# Nanobody mutations against the translation repressor RelE

The target is the translation repressor RelE from Pseudomonadota.

Target sequence: MQLFWTPEAIQDREEIYDYIEINNPLAALALDELFSKKANCLTDHPDAGRPGRVNSTRELVIHQNYILIYDIAGETIRILRILHTARQWPKS

Starting nanobody, numbered sequentially rather than by an antibody scheme: EVQLVESGGGVVQPGGSLRLSCAASGFIYYVPFQYWYRQAAGIERELIASISSKGSTYYADSVKGRFTISRDNSENTMYLQMNSLRAEDTGLYYCVKRGFGRPTPDLIEETYHWGQGTLVTVSS

Structure prediction before any mutation:
Amino acid sequence: MQLFWTPEAIQDREEIYDYIEINNPLAALALDELFSKKANCLTDHPDAGRPGRVNSTRELVIHQNYILIYDIAGETIRILRILHTARQWPKS
Amino acid sequence: EVQLVESGGGVVQPGGSLRLSCAASGFIYYVPFQYWYRQAAGIERELIASISSKGSTYYADSVKGRFTISRDNSENTMYLQMNSLRAEDTGLYYCVKRGFGRPTPDLIEETYHWGQGTLVTVSS
Repeated sequence: MQLFWTPEAIQDREEIYDYIEINNPLAALALDELFSKKANCLTDHPDAGRPGRVNSTRELVIHQNYILIYDIAGETIRILRILHTARQWPKS
Repeated sequence: EVQLVESGGGVVQPGGSLRLSCAASGFIYYVPFQYWYRQAAGIERELIASISSKGSTYYADSVKGRFTISRDNSENTMYLQMNSLRAEDTGLYYCVKRGFGRPTPDLIEETYHWGQGTLVTVSS
């Protein structure tokens, strides 16, 4: 299995980092490293997430406040979003 | 293949200055984070400075006010200006780039690269 990121998921990581860095740069770095690590675990355990709220996606709780949205196509895992757990997604 | 090469290390007296450089060979599409780590003998690597793609910086308390991380406009070279050096700054200094490669528009791979290190020795 190979892991890839969408541009939207990369932007999600950047926005989360920028938000946390204002008050705690070390925590912002540690959290972003956790996102990368948890996403890469999916190459060994692609079924770790649950079926997602959007059809054909899966959701993995990667932190108490963050979920990772991904899909699987053949040997490819694609990270679609990283969202705060209280955040509405997708927007209707 | 991307490789990082640190340079600028050497022997300096306490209170002195050094400027470290980190040159990258090869292409990295987008590098949101660049770092300097150091490792003294018998101690785990310590993150001492970082710079984001937007220019936000972080410094460990042990170096804050004495060290400055920067990068050039080409983004191929990162620097660490070290002033007011102390004996406890002695160690092997590593540059690190964490970013993303460019496979296709919707399939982007994360890249993570460490240099070999450059030795800084602060002694009287």

All structures and changes in binding described here are computed predictions, unconfirmed by measurement.

## Asp106 to Pro

What happens when Asp106, in the binder's CDR3 loop, becomes Pro?

Result: The variant ranks lower, so the starting design remains the current lead. Asp106 grazes the target's Trp5, Thr6, Pro7 and Arg78, while Pro brushes only Trp5. Such faint contacts explain little, though proline's rigidity may hinder the loop.

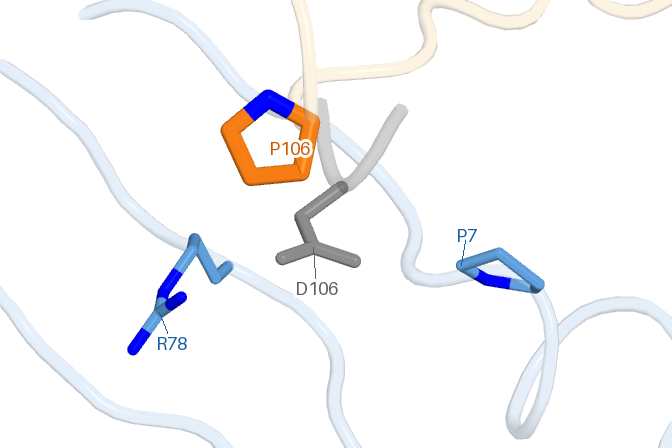
Asp106 to Pro near target Pro7 and Arg78, with the old side chain gray, the new one orange and target residues blue. These views use one predicted model apiece and draw its polar contacts as dashes; only those that persist from model to model count as bonds in the text.

## Arg98 to Ser

How does the binder respond to Ser in place of Arg98 in CDR3?

Result: Predicted affinity decreases sharply, and Arg98 stays. Although close to the target's positive Arg13, it forms salt bridges with target Asp32 and Glu33. Losing that pairing is a plausible cause, but the variant cannot be placed reliably on the target.

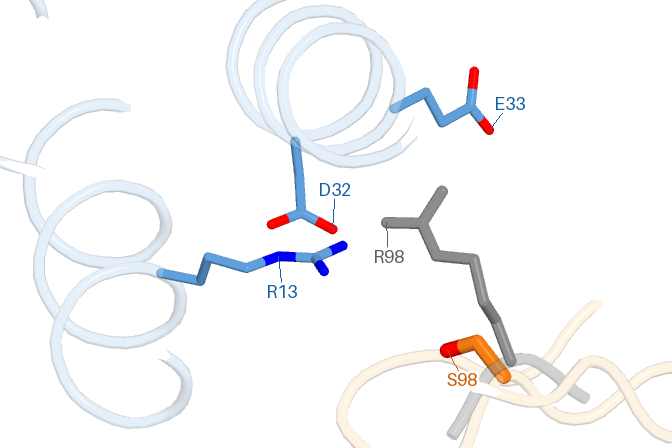
Arg98 to Ser beside target Arg13, Asp32 and Glu33.

## Ile108 to Tyr

What follows from changing Ile108 in CDR3 to Tyr?

Result: The modelled interface improves, making this the current lead. Both residues share a backbone hydrogen bond with target Trp5 and rest against target Pro7 and Ile10. The broader ring may cover that nonpolar patch better. Binder Tyr30 also gains packing against target Glu14.

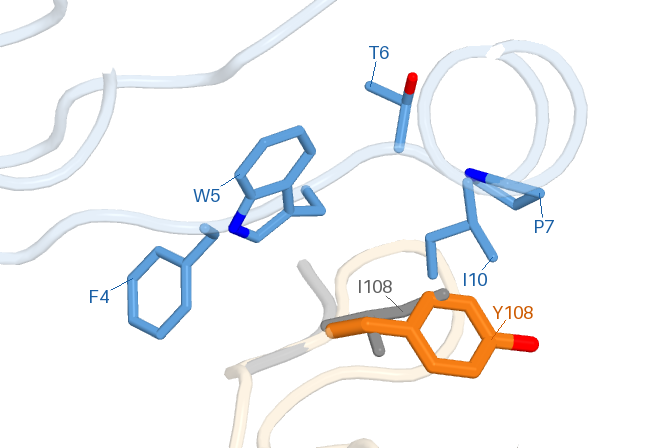
Ile108 to Tyr with target Trp5, Pro7 and Ile10.

## Tyr30 to Trp and Phe100 to Leu

How does the binder fare with Trp at 30 in CDR1 and Leu at 100 in CDR3?

Result: It is predicted to bind more weakly, and neither mutation is kept. Trp30 still touches target Ile10 and Glu14 but lacks tyrosine's hydrogen bond to Glu14. Leu100 retains target Ile10 and loses Trp5. Either loss could be responsible.

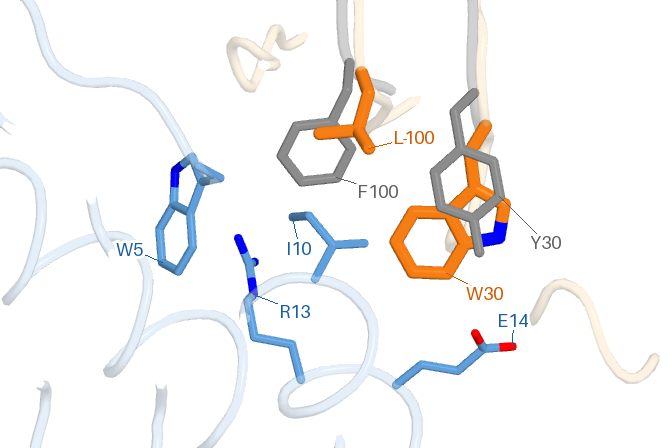
Tyr30 to Trp and Phe100 to Leu near target Trp5, Ile10 and Glu14.

## Ser53 to His, Arg98 to Thr and Leu107 to Ile

What if His53 in CDR2 accompanies Thr98 and Ile107 in CDR3?

Result: The variant ranks far lower and is dropped. His53 hydrogen bonds to target Glu14, but Thr98 gives up arginine's contacts with target Asp32 and Glu33. Ile107 loses target Thr6, and binder Ser52 leaves target Tyr17. The earlier Ser98 variant makes the missing arginine the likeliest cause.

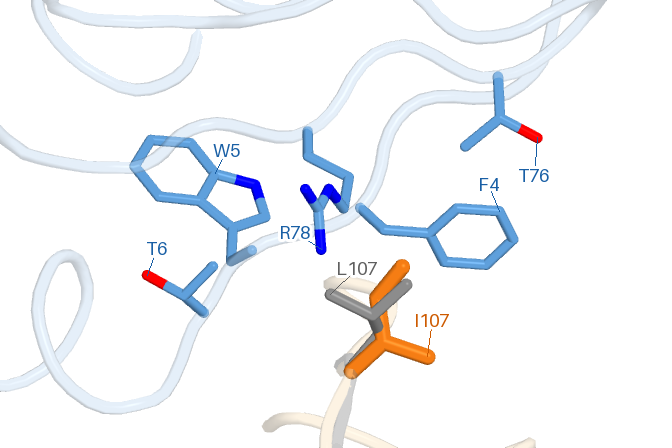
Leu107 to Ile beside target Phe4, Thr6 and Arg78.

## Ser56 to Asn and Tyr108 to Pro

What do Asn56 in CDR2 and Pro108 in CDR3 do together?

Result: The modelled interface deteriorates greatly, so the current lead stands. Pro108 keeps the backbone hydrogen bond to target Trp5 but no longer covers Pro7 and Ile10, and Asn56 only skims target Glu21, where serine packed. Binder Ser52 and Pro103 also lose contacts, suggesting a wider disturbance.

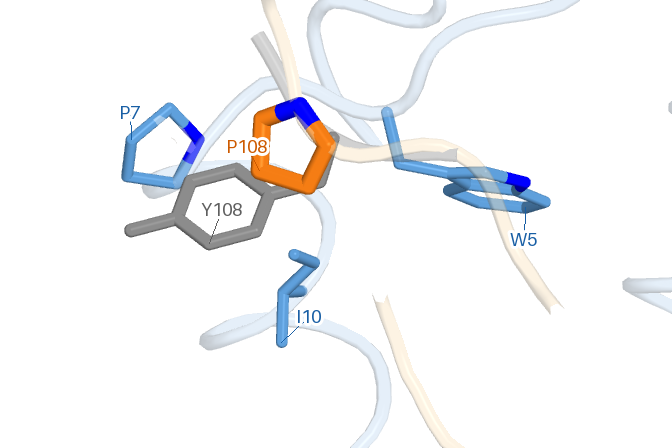
Tyr108 to Pro with target Trp5, Pro7 and Ile10.

## Pro32 to His and Tyr112 to Arg

Where does a variant with His32 in CDR1 and Arg112 in CDR3 rank?

Result: It ranks higher and becomes the current lead. The old residues made little or no contact. His32 now hydrogen bonds to target Glu14 and Asp32, and Arg112 forms a salt bridge with target Glu33. Either may outweigh binder Tyr35's lost contact with target Leu29.

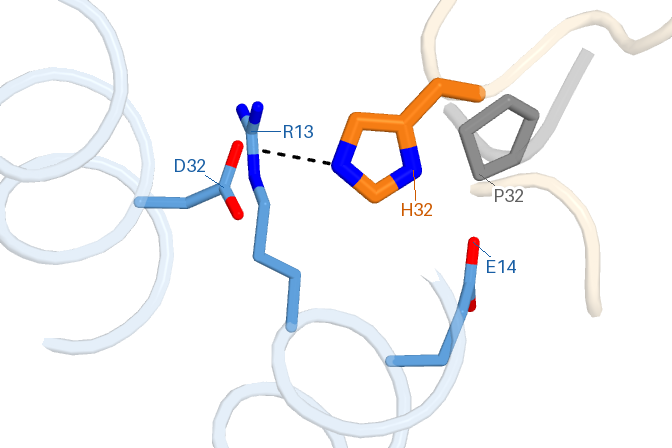
Pro32 to His among target Arg13, Glu14 and Asp32.

## Phe33 to His and Ser56 to His

What is the effect of histidine at both 33 in CDR1 and 56 in CDR2?

Result: The pair is computed to be unfavorable and is discarded. Phe33 lies against target Tyr17, Leu29 and Asp32, whereas the more polar His33 reaches only Tyr17. A new hydrogen bond from His56 to target Glu21 apparently does not compensate.

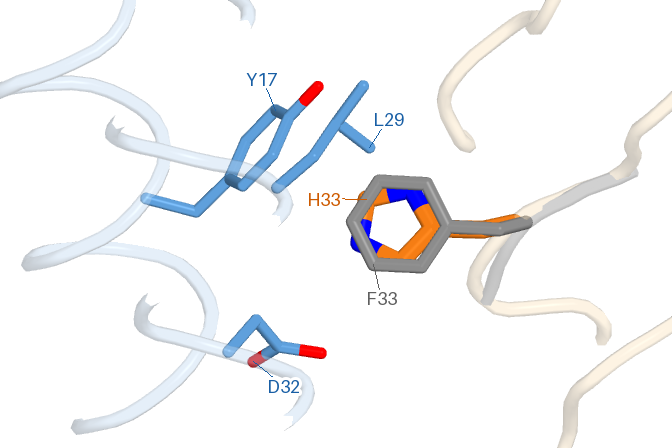
Phe33 to His near target Tyr17, Leu29 and Asp32.

## His32 to Leu and Lys54 to Ser

How do Leu32 in CDR1 and Ser54 in CDR2 compare with the current lead?

Result: Predicted affinity is about the same, and the current lead stays. Leu32 trades histidine's hydrogen bonds for packing against target Glu14. Ser54 replaces a salt bridge to target Asp18 with a hydrogen bond, and binder Tyr35 regains target Leu29. Gains and losses may cancel.

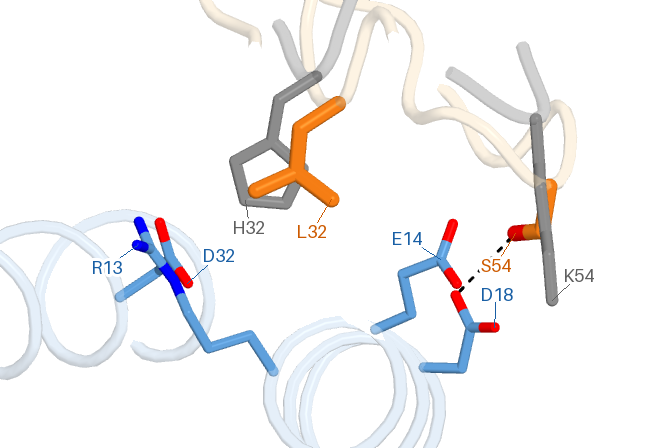
His32 to Leu and Lys54 to Ser with target Glu14, Asp18 and Asp32.

## Tyr58 to Met and Arg98 to Gly

What comes of pairing Met58 in CDR2 with Gly98 in CDR3?

Result: The variant is predicted to bind far more weakly and is set aside. Tyr58 had covered target Pro25, Leu26 and Leu29, and Arg98 had paired with target Asp32 and Glu33. The new complex is too uncertain to interpret, though losing arginine alone could explain the drop.

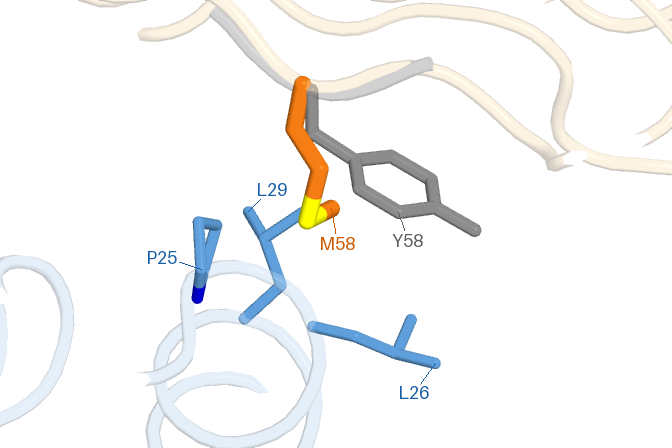
Tyr58 to Met, overlaid on the earlier design's pose, near target Pro25, Leu26 and Leu29.

## Ser56 to Ile and Tyr58 to Phe

What happens when CDR2 sheds hydroxyl groups by taking Ile56 and Phe58?

Result: Predicted affinity decreases, and neither mutation carries forward. Ile56 meets target Glu21 as serine did, while Phe58 keeps target Pro25 and Leu26 but loses Leu29. That loss, or a nonpolar group beside a charged glutamate, may be the cost.

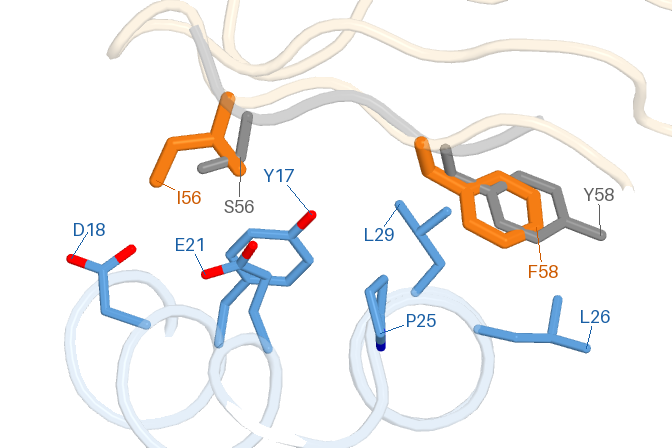
Ser56 to Ile and Tyr58 to Phe near target Glu21, Pro25, Leu26 and Leu29.

## Tyr29 to Ser, His32 to Leu and Pro103 to Val

How does the binder fare with Ser29 and Leu32 in CDR1 plus Val103 in CDR3?

Result: It is predicted to bind more tightly and becomes the current lead. Leu32 again exchanges hydrogen bonds for packing against target Glu14, and binder Tyr35 recovers target Leu29. Val103 touches target Phe4 as proline did, and neither residue at binder position 29 makes lasting contact. The contacts do not single out a cause.

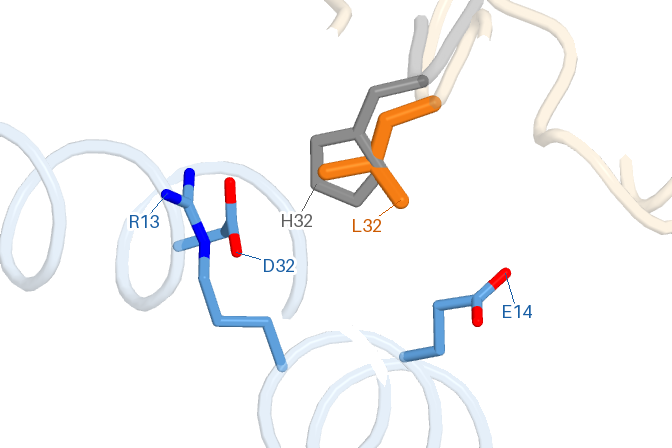
His32 to Leu beside target Arg13, Glu14 and Asp32.

## Glu109 to Asp

What does shortening Glu109 in CDR3 to Asp do?

Result: The ranking is essentially unchanged, and Glu109 stays. Both side chains lie against target Phe4, so this contact seems to tolerate either length.

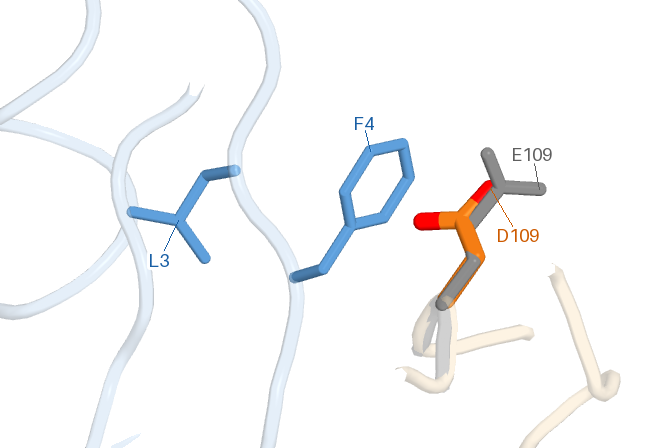
Glu109 to Asp with target Leu3 and Phe4.

## Arg98 to Lys, Phe100 to Leu and Leu107 to Asp

What if CDR3 takes Lys98, Leu100 and Asp107 at once?

Result: The combination is computed to be strongly unfavorable and is dropped. Lys98 preserves the salt bridges, but Leu100 loses target Trp5 and Asp107 loses target Arg78. Binder Tyr30, Leu32 and Tyr35 shed contacts too, so reduced packing is a plausible explanation.

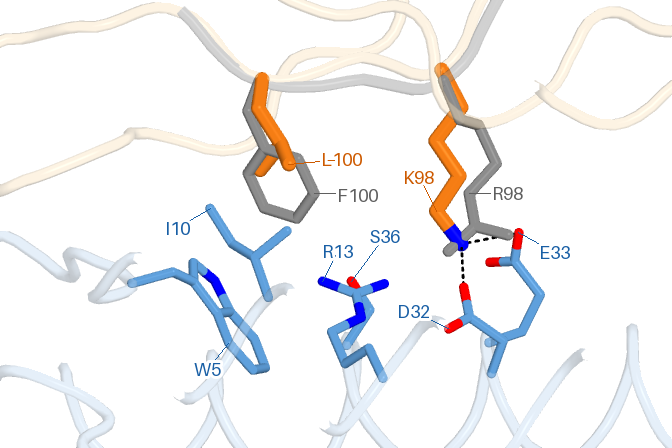
Arg98 to Lys and Phe100 to Leu near target Trp5, Ile10, Asp32 and Glu33.

## Glu110 to Tyr

How does Tyr compare with Glu at position 110 in CDR3?

Result: The modelled interface deteriorates, so Glu110 is retained. Glutamate forms a salt bridge with target Arg13 and a hydrogen bond with target Ser36. Tyrosine merely leans on both. Although binder Phe100 gains contact with Arg13, the polar pairing appears to be worth more.

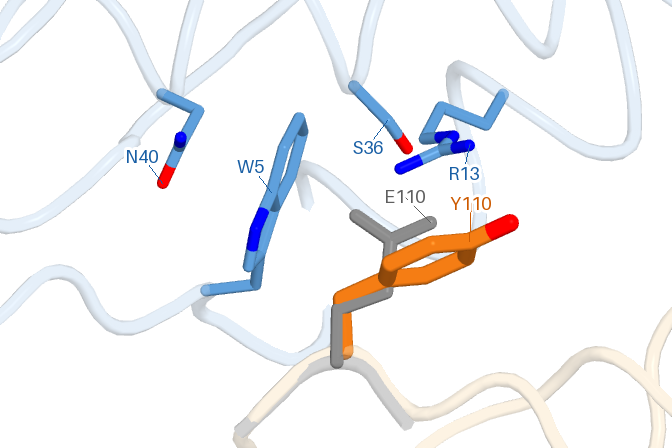
Glu110 to Tyr beside target Arg13 and Ser36.

## Leu32 to Asn, Phe33 to Asn and Lys54 to Thr

What follows from placing Asn32 and Asn33 in CDR1 and Thr54 in CDR2?

Result: Predicted affinity decreases steeply, and the current lead stands. Asn32 leaves target Glu14, Asn33 replaces broad ring packing with a hydrogen bond to target Tyr17, and Thr54 forfeits the salt bridge to target Asp18. Binder Tyr30 and Ser53 also lose hydrogen bonds to Glu14. These losses probably add up.

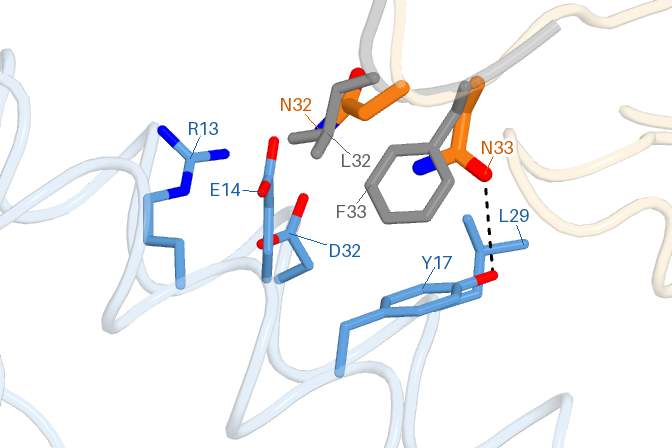
Leu32 to Asn and Phe33 to Asn near target Glu14, Tyr17, Leu29 and Asp32.

## Leu32 to Tyr and Phe33 to Leu

What happens when Tyr32 and Leu33 shift the aromatic ring one place along CDR1?

Result: The variant ranks about level and is not adopted. Tyr32 contacts target Arg13, Glu14 and Asp32, hydrogen bonding to Asp32 and the Arg13 backbone. This may offset Leu33 retaining only target Tyr17, along with packing lost by binder Ser52 and Arg98.

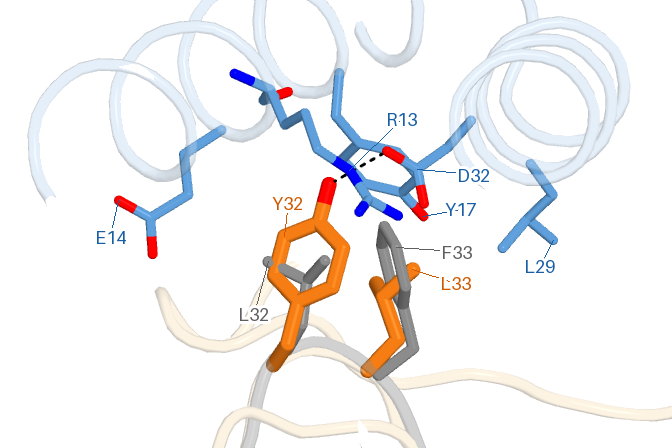
Leu32 to Tyr and Phe33 to Leu among target Arg13, Glu14, Tyr17, Leu29 and Asp32.

## Which design ranks highest overall?

The best design carries Tyr29 to Ser, Pro32 to Leu (by way of His), Pro103 to Val, Ile108 to Tyr and Tyr112 to Arg. It ranks far higher than the start, and its interface is modelled with confidence.

Final sequence: EVQLVESGGGVVQPGGSLRLSCAASGFISYVLFQYWYRQAAGIERELIASISSKGSTYYADSVKGRFTISRDNSENTMYLQMNSLRAEDTGLYYCVKRGFGRVTPDLYEETRHWGQGTLVTVSS

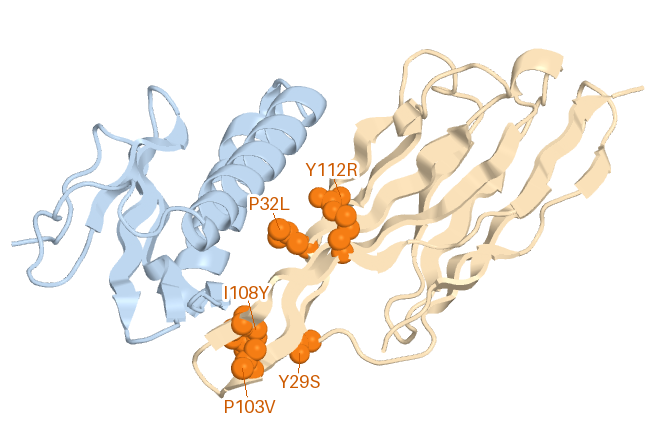
The final complex, with the target pale blue, the binder pale orange and side chains that differ from the start as orange spheres.

## What does this target want from a binder?

The predictions favor complementary charges along the target's helices. Binder Arg98 pairs with target Asp32 and Glu33, and binder Glu110 with target Arg13, and single mutations support both. Binder Arg112 adds a salt bridge to target Glu33, though its contribution is never isolated.

They also favor aromatic packing: binder Tyr108 over target Pro7 and Ile10, with its backbone bonded to Trp5. Combined mutations suggest, less firmly, keeping binder Phe100 against target Trp5, binder Tyr30 bonded to target Glu14, and binder Tyr58 on target Pro25 and Leu26. Binder positions 32 and 33 seem to suit a large ring with a bulky neighbor, in either order, while position 109 accepts Glu or Asp.

The predictions disfavor small residues at binder position 98, Pro at 106 and Tyr at 110. Variants containing Pro108, Leu100, or His or Asn at 33 also rank lower, although each carries other mutations as well.